The target is ribosome hibernation promoting factor from Gammaproteobacteria.

Target sequence: MQLALSGHHVDITDSLREYTTTKFNKIKRHFDKVIDVHVILSVEKLEQKAEATIQLNGTRIFAEDTQENMYAAIDTLVDKLDRQVVKHKEKTSSHR

Starting antibody Fv, with heavy (H:) and light (L:) chains each numbered sequentially: VH: DVQLQESGPSLVKPSQTLSLTCSVTGDSIADDMWSWIRKFPGNRLEYMGFVILGDVTHYNPSLKSRISITRDTSKNQYYLDLNSVTTEDTATYYCANDNEGYWGQGTLVTVSA VL: DIVLTQSPATLSVTPGNSVSLSCRASQSISTNLHWYQQKSHESPRLLIKYATQLESGIPSRFSGSGSGTDFTLSINSVETEDFGMYFCQQTYSPSFTFGGGTKLEIK

Modelled complex:
Amino acid sequence: MQLALSGHHVDITDSLREYTTTKFNKIKRHFDKVIDVHVILSVEKLEQKAEATIQLNGTRIFAEDTQENMYAAIDTLVDKLDRQVVKHKEKTSSHR
Amino acid sequence: DVQLQESGPSLVKPSQTLSLTCSVTGDSIADDMWSWIRKFPGNRLEYMGFVILGDVTHYNPSLKSRISITRDTSKNQYYLDLNSVTTEDTATYYCANDNEGYWGQGTLVTVSA
Amino acid sequence: DIVLTQSPATLSVTPGNSVSLSCRASQSISTNLHWYQQKSHESPRLLIKYATQLESGIPSRFSGSGSGTDFTLSINSVETEDFGMYFCQQTYSPSFTFGGGTKLEIK
Repeated sequence: MQLALSGHHVDITDSLREYTTTKFNKIKRHFDKVIDVHVILSVEKLEQKAEATIQLNGTRIFAEDTQENMYAAIDTLVDKLDRQVVKHKEKTSSHR
Repeated sequence: DVQLQESGPSLVKPSQTLSLTCSVTGDSIADDMWSWIRKFPGNRLEYMGFVILGDVTHYNPSLKSRISITRDTSKNQYYLDLNSVTTEDTATYYCANDNEGYWGQGTLVTVSA
Repeated sequence: DIVLTQSPATLSVTPGNSVSLSCRASQSISTNLHWYQQKSHESPRLLIKYATQLESGIPSRFSGSGSGTDFTLSINSVETEDFGMYFCQQTYSPSFTFGGGTKLEIK
């Protein structure tokens, strides 16, 4: 799994980078066929937004979450993506 | 299965450093989120802090000058050091994996003169 | 700090009856609220994550609801194995915090 992390109007500190990477490693443990993850963290007005695209073999999934706290936005984003990855895994397995 | 086991002294004198070890089996600690949590007499839980990739830590502000959380990935262990303890630090100490919600059994540490 | 207030402190129930446990946050925490069970001499066990998501291996008689500041853990038809302590935890903002707990005991 390769993870690209970028910021829009927010400094990506070592703490924020490592927190984001650690949280996304949960998805890797649940589905080892994840190819690429592209994460964008942004701040607009009073909103802190986390969004990501996960490239799977032949499919791409997307989620975003906006909170007043970036850690909460990242946590919820990862949860949404993890649930989508699990659904994809089950759907792919059932076509056999 | 991931298992966490706390170890260390059960009795520490005031002003000393409380040092605990969490031994993890069943998975590597290298790329996950690992924390220390304590339960005081009276069942109040306090989140103490975590350590993640790159040895990056976050500490509870109430403990910030006294706490250190470190890890040794080659031994698959992580550690708590709490300096300058008082009787108010008497608690059951737990190590935990935050992403999966697994906790150790806990170890009671009494701070007494 | 985000304060989580759990009520009631103790809840006595006859097995077979249903109960609801409350957790209230001092500010909005969206859905970043998790429920744990702790029985005597055991470690805490995750029941519900993100307010409503039942953890794998947890009986379907447990359910969670709420968002923002008001959250509820419901146990439909309480069984004798359900007695113990229940804690809520927020992970909305670091310095994650726990509620004071609700003791569920046999009536």

All structures and binding outcomes below are predictions from modeled interfaces, not measurements.

## Variant 1: heavy positions 33 and 56

The model suggests that H:Met33Val and H:Val56Tyr together leave affinity far below that of the starting design. Before mutation, H:Met33 in CDR-H1 rests against target Tyr19, and H:Val56 in CDR-H2 against target Ser15 and Glu18. The variant cannot be placed reliably on the target. Valine may fall short of Tyr19, or tyrosine may crowd the helix, but the two effects cannot be separated. The starting design remains the current lead.

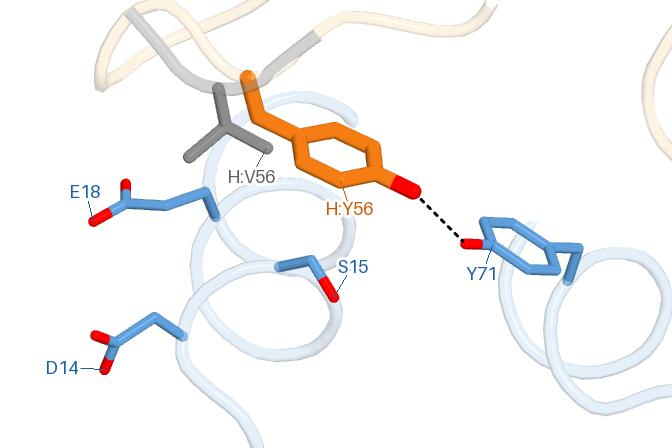
H:Val56Tyr with target Asp14, Ser15, Glu18 and Tyr71, showing the old side chain in gray, the new one in orange and target residues in blue. The close-ups each come from a single predicted structure, whose polar contacts are dashed; only those that persist from model to model count as bonds in the text.

## Variant 2: light position 30

L:Ser30Leu is predicted to be strongly unfavorable for binding. The CDR-L1 serine hydrogen-bonds to Gln67 on a target strand, whereas the leucine variant has no dependable binding geometry. Leucine adds bulk and removes the hydroxyl, which probably suits this polar spot poorly.

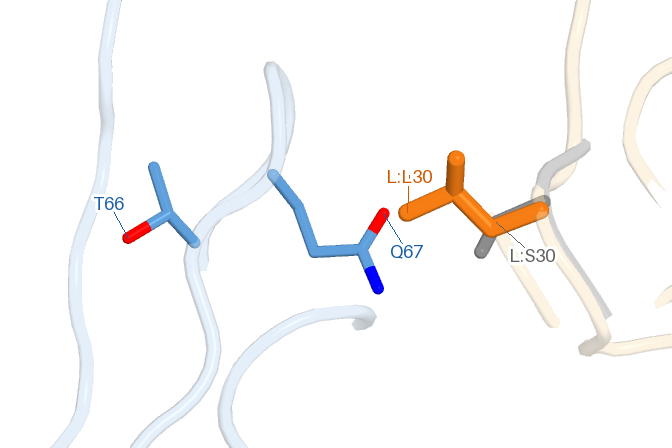
L:Ser30Leu with target Thr66 and Gln67.

## Variant 3: light position 32

The modeled interaction between the target and the L:Asn32Tyr variant suffers greatly. In the current lead, this CDR-L1 asparagine hydrogen-bonds to target Thr76. With tyrosine, the model settles on no clear complex. Tyrosine can also form hydrogen bonds, but its ring plausibly holds the hydroxyl too far out to replace the compact amide.

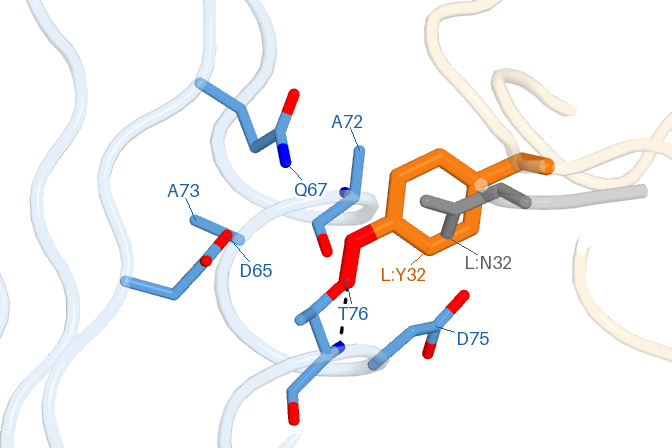
L:Asn32Tyr with target Asp65, Gln67, Ala72, Ala73, Asp75 and Thr76.

## Variant 4: light position 50

With L:Tyr50Asp in the binder, predicted affinity falls sharply. The CDR-L2 tyrosine lies against target Asp79, and the variant's placement is too uncertain to assign new contacts. Loss of the ring is a likely cause, possibly compounded by a negative charge near target Asp75 and Asp79.

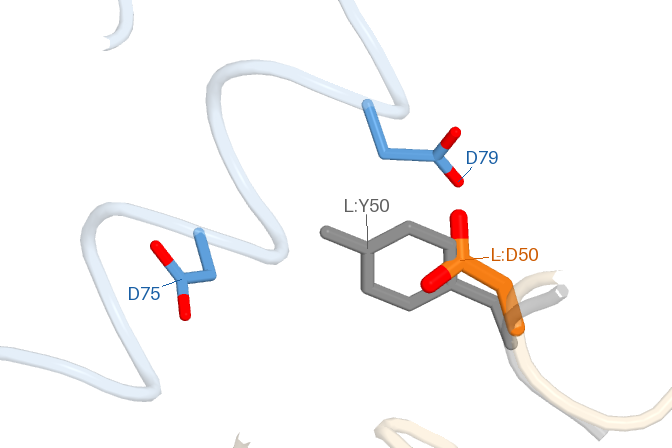
L:Tyr50Asp with target Asp75 and Asp79, the variant overlaid on the earlier design's pose.

## Variant 5: heavy position 101

The model suggests that H:Gly101Lys raises affinity. Neither glycine nor lysine at this CDR-H3 position makes persistent contact with the target, but a salt bridge appears elsewhere, between H:Asp27 and target Arg29. The lysine may act indirectly through loop shape or overall charge; its own contacts offer no explanation. This variant becomes the current lead.

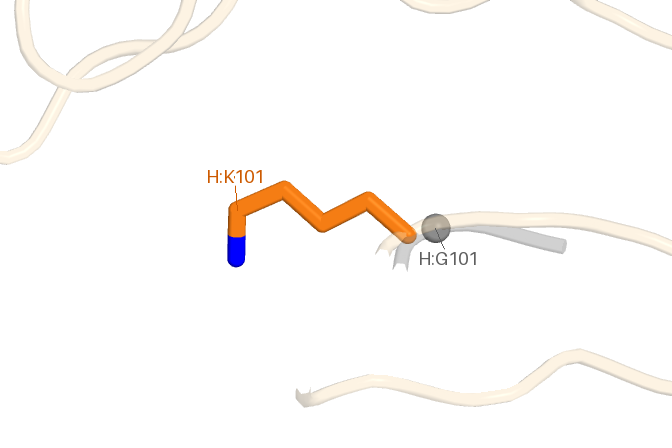
H:Gly101Lys, with no target residue near enough to be drawn.

## Variant 6: heavy positions 31 and 32

The combination of H:Asp31Gln and H:Asp32Ser is computed to be highly unfavorable for binding. In the current lead, H:Asp31 contacts target Asn25, including through a backbone hydrogen bond, and forms a salt bridge with target Lys28. Its CDR-H1 neighbor H:Asp32 lies against target Arg29 and pairs with its charge.

No reliable complex emerges for the variant. Removing negative charge opposite this basic stretch is the likely cause, although neither mutation is tested alone.

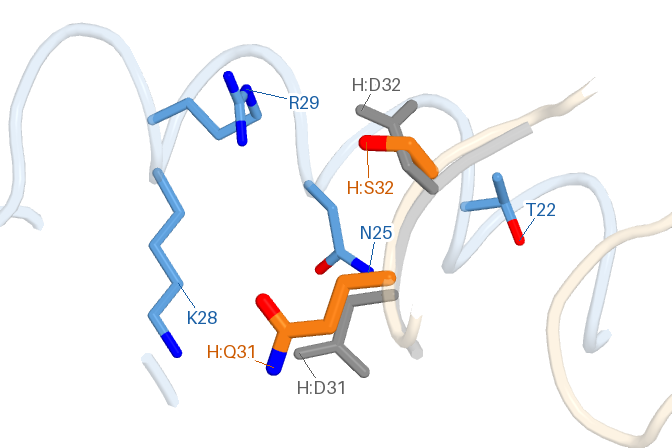
H:Asp31Gln and H:Asp32Ser with target Thr22, Asn25, Lys28 and Arg29.

## Variant 7: light positions 50 and 96

The predicted interaction with the target deteriorates severely in the variant carrying L:Tyr50Pro and L:Phe96Tyr. In the current lead, L:Tyr50 hydrogen-bonds to target Asp75 and lies against both Asp75 and Asp79, while L:Phe96 in CDR-L3 only grazes target Tyr19. The variant has no well-defined pose. Proline removes the ring and hydroxyl and may distort CDR-L2, but a cost from L:Phe96Tyr cannot be excluded.

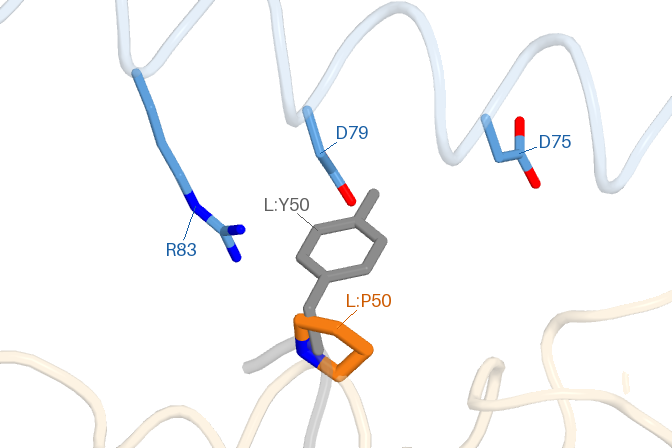
L:Tyr50Pro with target Asp75, Asp79 and Arg83.

## Variant 8: light position 50

When L:Tyr50Leu is introduced, expected affinity drops steeply. The tyrosine's contacts with target Asp75 and Asp79 again give way to an unresolved complex. Leucine is uncharged and fairly large, so charge repulsion cannot account for every loss at this position. Aspartate, proline and leucine all lack a flat ring tipped with a hydroxyl, which suggests that the site depends on these features.

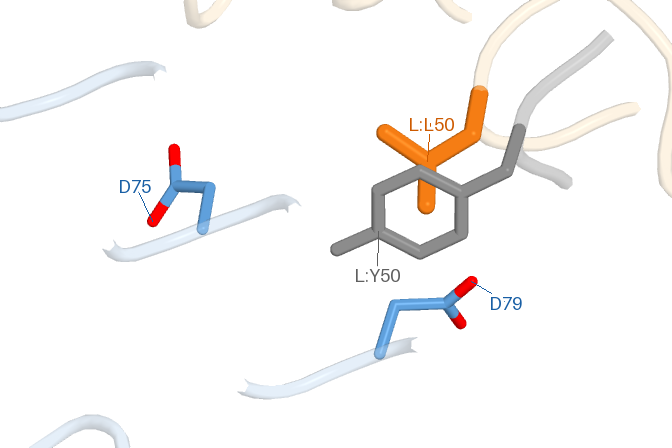
L:Tyr50Leu with target Asp75 and Asp79.

## Variant 9: heavy position 99

The model suggests that H:Asn99Tyr leaves affinity much lower than in the current lead. The CDR-H3 asparagine hydrogen-bonds to target Lys23 and the backbone of target Thr22, and rests against target Lys26. Tyrosine instead hydrogen-bonds to target Tyr19, Lys23 and Asp75 and presses against Lys23, Lys26 and Asp75. A like-charge approach between L:Lys49 and target Lys26 also disappears.

These changes look favorable and do not explain the result. Losing the Thr22 backbone bond or accommodating the ring may cost more than the new contacts return.

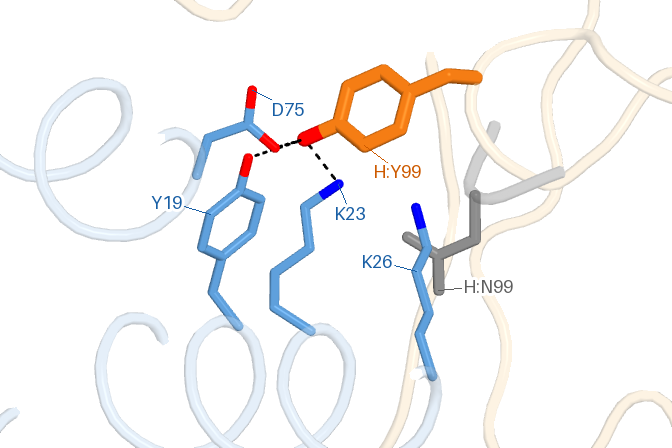
H:Asn99Tyr with target Tyr19, Lys23, Lys26 and Asp75, the earlier binder overlaid on the new pose.

## Variant 10: heavy position 52

H:Ile52Val is predicted to be roughly neutral for binding. The CDR-H2 isoleucine touches target Glu18, Tyr19 and Thr22, and the shorter valine keeps only Glu18 and Thr22. H:Leu53 gains a backbone hydrogen bond to target Thr22, while the salt bridge from H:Asp27 to target Arg29 is lost. These changes may offset one another. The current lead retains isoleucine.

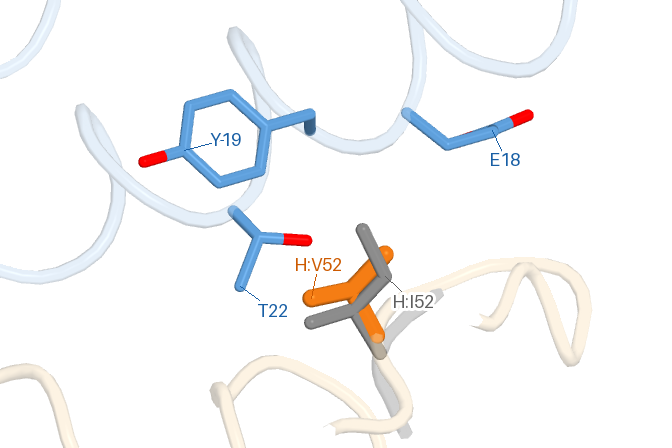
H:Ile52Val with target Glu18, Tyr19 and Thr22.

## Variant 11: heavy position 33

The modeled interaction between the target and the H:Met33Phe variant benefits. Methionine contacts only target Tyr19, whereas phenylalanine also reaches Thr22 and Lys23, one helical turn along. The broad ring probably covers this surface more fully, enough to outweigh the loss of the hydrogen bond between H:Asn99 and target Lys23. The mutation joins H:Gly101Lys in the current lead.

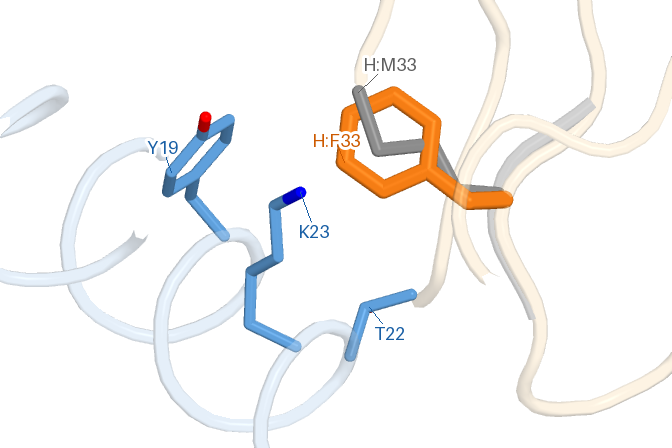
H:Met33Phe with target Tyr19, Thr22 and Lys23.

## Variant 12: light positions 31 and 93

With L:Thr31Arg and L:Ser93Thr in the binder, predicted affinity rises. Position L:31 in CDR-L1 has no stable target contact before or after mutation. In CDR-L3, L:Ser93 only brushes target Asn69 in the current lead, whereas threonine hydrogen-bonds to it.

Threonine's methyl group may help orient the hydroxyl, and arginine may complement the target's nearby acidic surface at a distance. The gain cannot be assigned to either mutation, and both are carried forward.

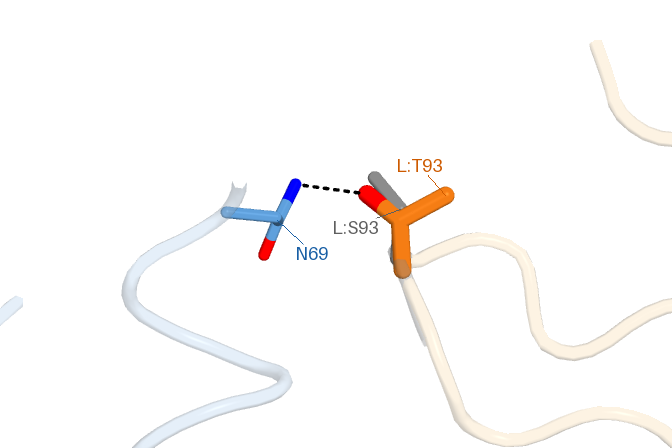
L:Ser93Thr with target Asn69.

## Variant 13: heavy position 54 and light position 32

The model suggests that H:Gly54Leu with L:Asn32Gln greatly reduces affinity. In CDR-H2, glycine makes marginal contact with target Glu18, and leucine rests against it. L:Asn32 hydrogen-bonds to target Asp75 and Thr76 in the current lead; glutamine keeps Thr76 but exchanges Asp75 for the backbone of target Ala72. The longer amide may fit less well, or the heavy-chain loop may need glycine's flexibility. The paired result does not distinguish these explanations.

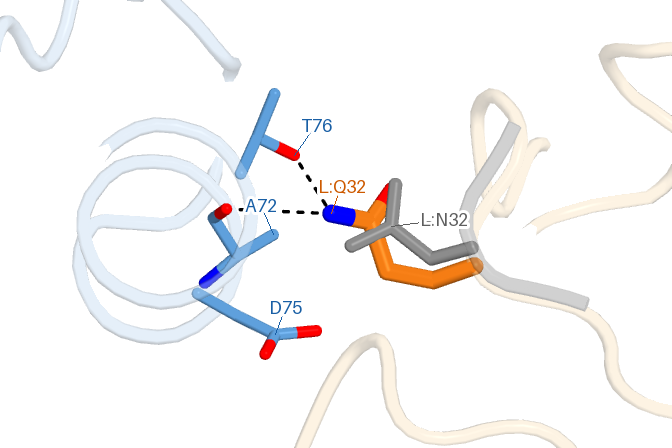
L:Asn32Gln with target Ala72, Asp75 and Thr76.

## Variant 14: heavy position 100

H:Glu100Thr is computed to be markedly unfavorable for binding. The CDR-H3 glutamate lies against target His30 and hydrogen-bonds to it, while threonine makes no lasting target contact. H:Asp31 also loses its backbone hydrogen bond to target Asn25, and H:Asn99 loses its contacts with target Lys26 and the Thr22 backbone. L:Arg31 comes close to the like-charged target Arg83. These scattered changes suggest that the glutamate helps hold the whole Fv in position.

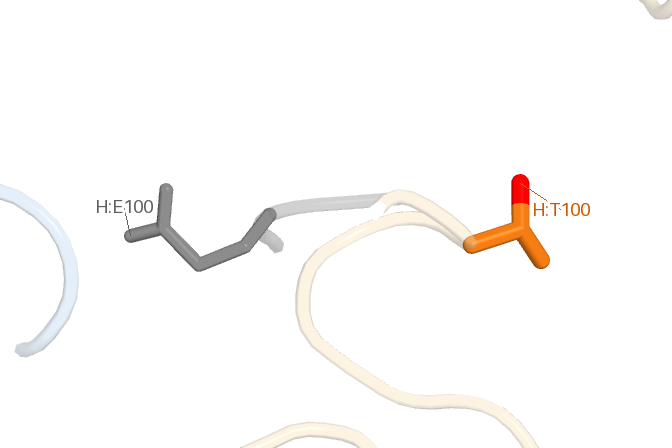
H:Glu100Thr, with the earlier binder overlaid on the new pose and no target residue near enough to be drawn.

## Variant 15: light position 32

The predicted interaction suffers in the L:Asn32Ser variant, though less than in the other unfavorable variants. Asparagine hydrogen-bonds to target Asp75 and Thr76, which the shorter serine scarcely reaches. Taken with the tyrosine and glutamine variants, this suggests that the site needs a polar group at the right distance, and that asparagine supplies it.

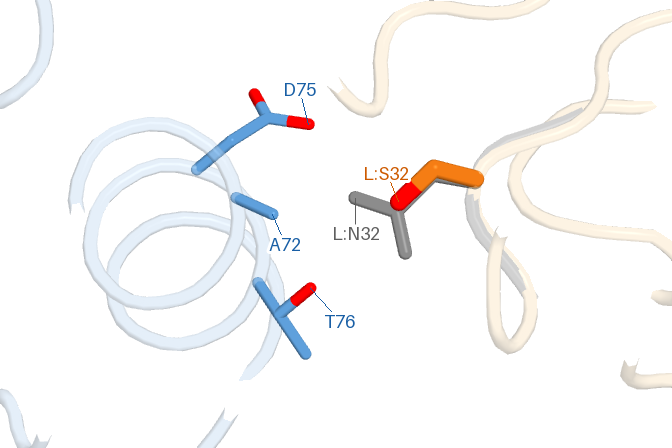
L:Asn32Ser with target Ala72, Asp75 and Thr76.

## Variant 16: heavy position 100 and light position 93

When H:Glu100Gln is introduced together with the reversion L:Thr93Ser, expected affinity falls substantially. Glutamine does not maintain the glutamate's contact with target His30, and serine gives up the hydrogen bond to target Asn69 for a glancing contact. L:Arg31 again approaches target Arg83. Because glutamine matches glutamate in length, the lost His30 contact points to a role for the negative charge, although the reversion may share in the decline.

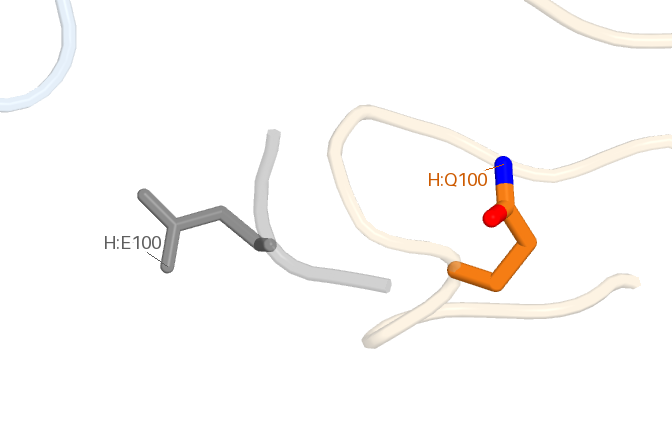
H:Glu100Gln, with the earlier binder overlaid on the new pose and no target residue near enough to be drawn.

## Final design and interface requirements

The best design is variant 12, which carries H:Met33Phe, H:Gly101Lys, L:Thr31Arg and L:Ser93Thr. Its interface is modeled with confidence, and it is predicted to bind far better than the starting design.

Final sequence: VH: DVQLQESGPSLVKPSQTLSLTCSVTGDSIADDFWSWIRKFPGNRLEYMGFVILGDVTHYNPSLKSRISITRDTSKNQYYLDLNSVTTEDTATYYCANDNEKYWGQGTLVTVSA VL: DIVLTQSPATLSVTPGNSVSLSCRASQSISRNLHWYQQKSHESPRLLIKYATQLESGIPSRFSGSGSGTDFTLSINSVETEDFGMYFCQQTYTPSFTFGGGTKLEIK

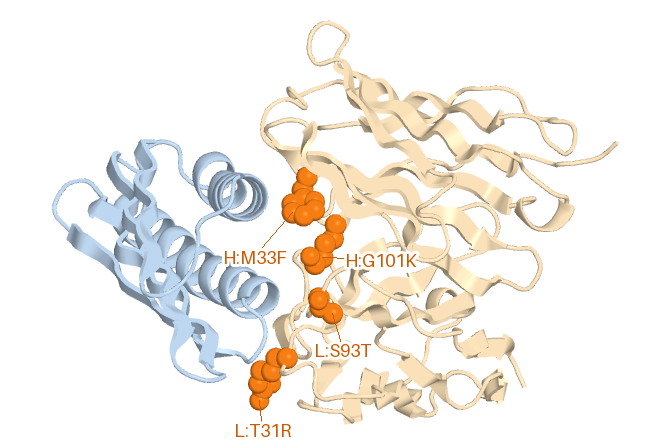
The final complex, with the target in pale blue, the binder in pale orange and side chains that differ from the start as orange spheres.

On the target helix running from Ser15 to His30, the predictions favor nonpolar side chains at one end and acidic ones at the other. An aromatic ring at H:33 covers target Tyr19, Thr22 and Lys23, supported by H:Phe50, H:Ile52, H:Leu53 and H:Val56, with valine also tolerated at H:52. H:Asp27, H:Asp31 and H:Asp32 pair with target Arg29, H:Glu100 engages target His30, and the compact H:Asn99 bonds to the Thr22 backbone. Lysine at H:101 is favored without direct contact.

On the target surface from Gln67 to Arg83, the predictions favor hydrogen-bonding side chains of well-matched length. These are L:Ser30 for target Gln67, L:Asn32 for Asp75 and Thr76, and L:Tyr50 for Asp75 and Asp79. L:Thr93 bonds to target Asn69, though its benefit is seen only together with L:Arg31. L:Gln53, L:Thr91, L:Tyr92 and L:Pro94 complete this surface but are untested.

The predictions argue against neutralizing H:Glu100 or the H:Asp31 and H:Asp32 pair, replacing L:Tyr50, resizing L:Asn32, and placing bulky side chains at L:30 or H:99, even where the bulk adds contacts.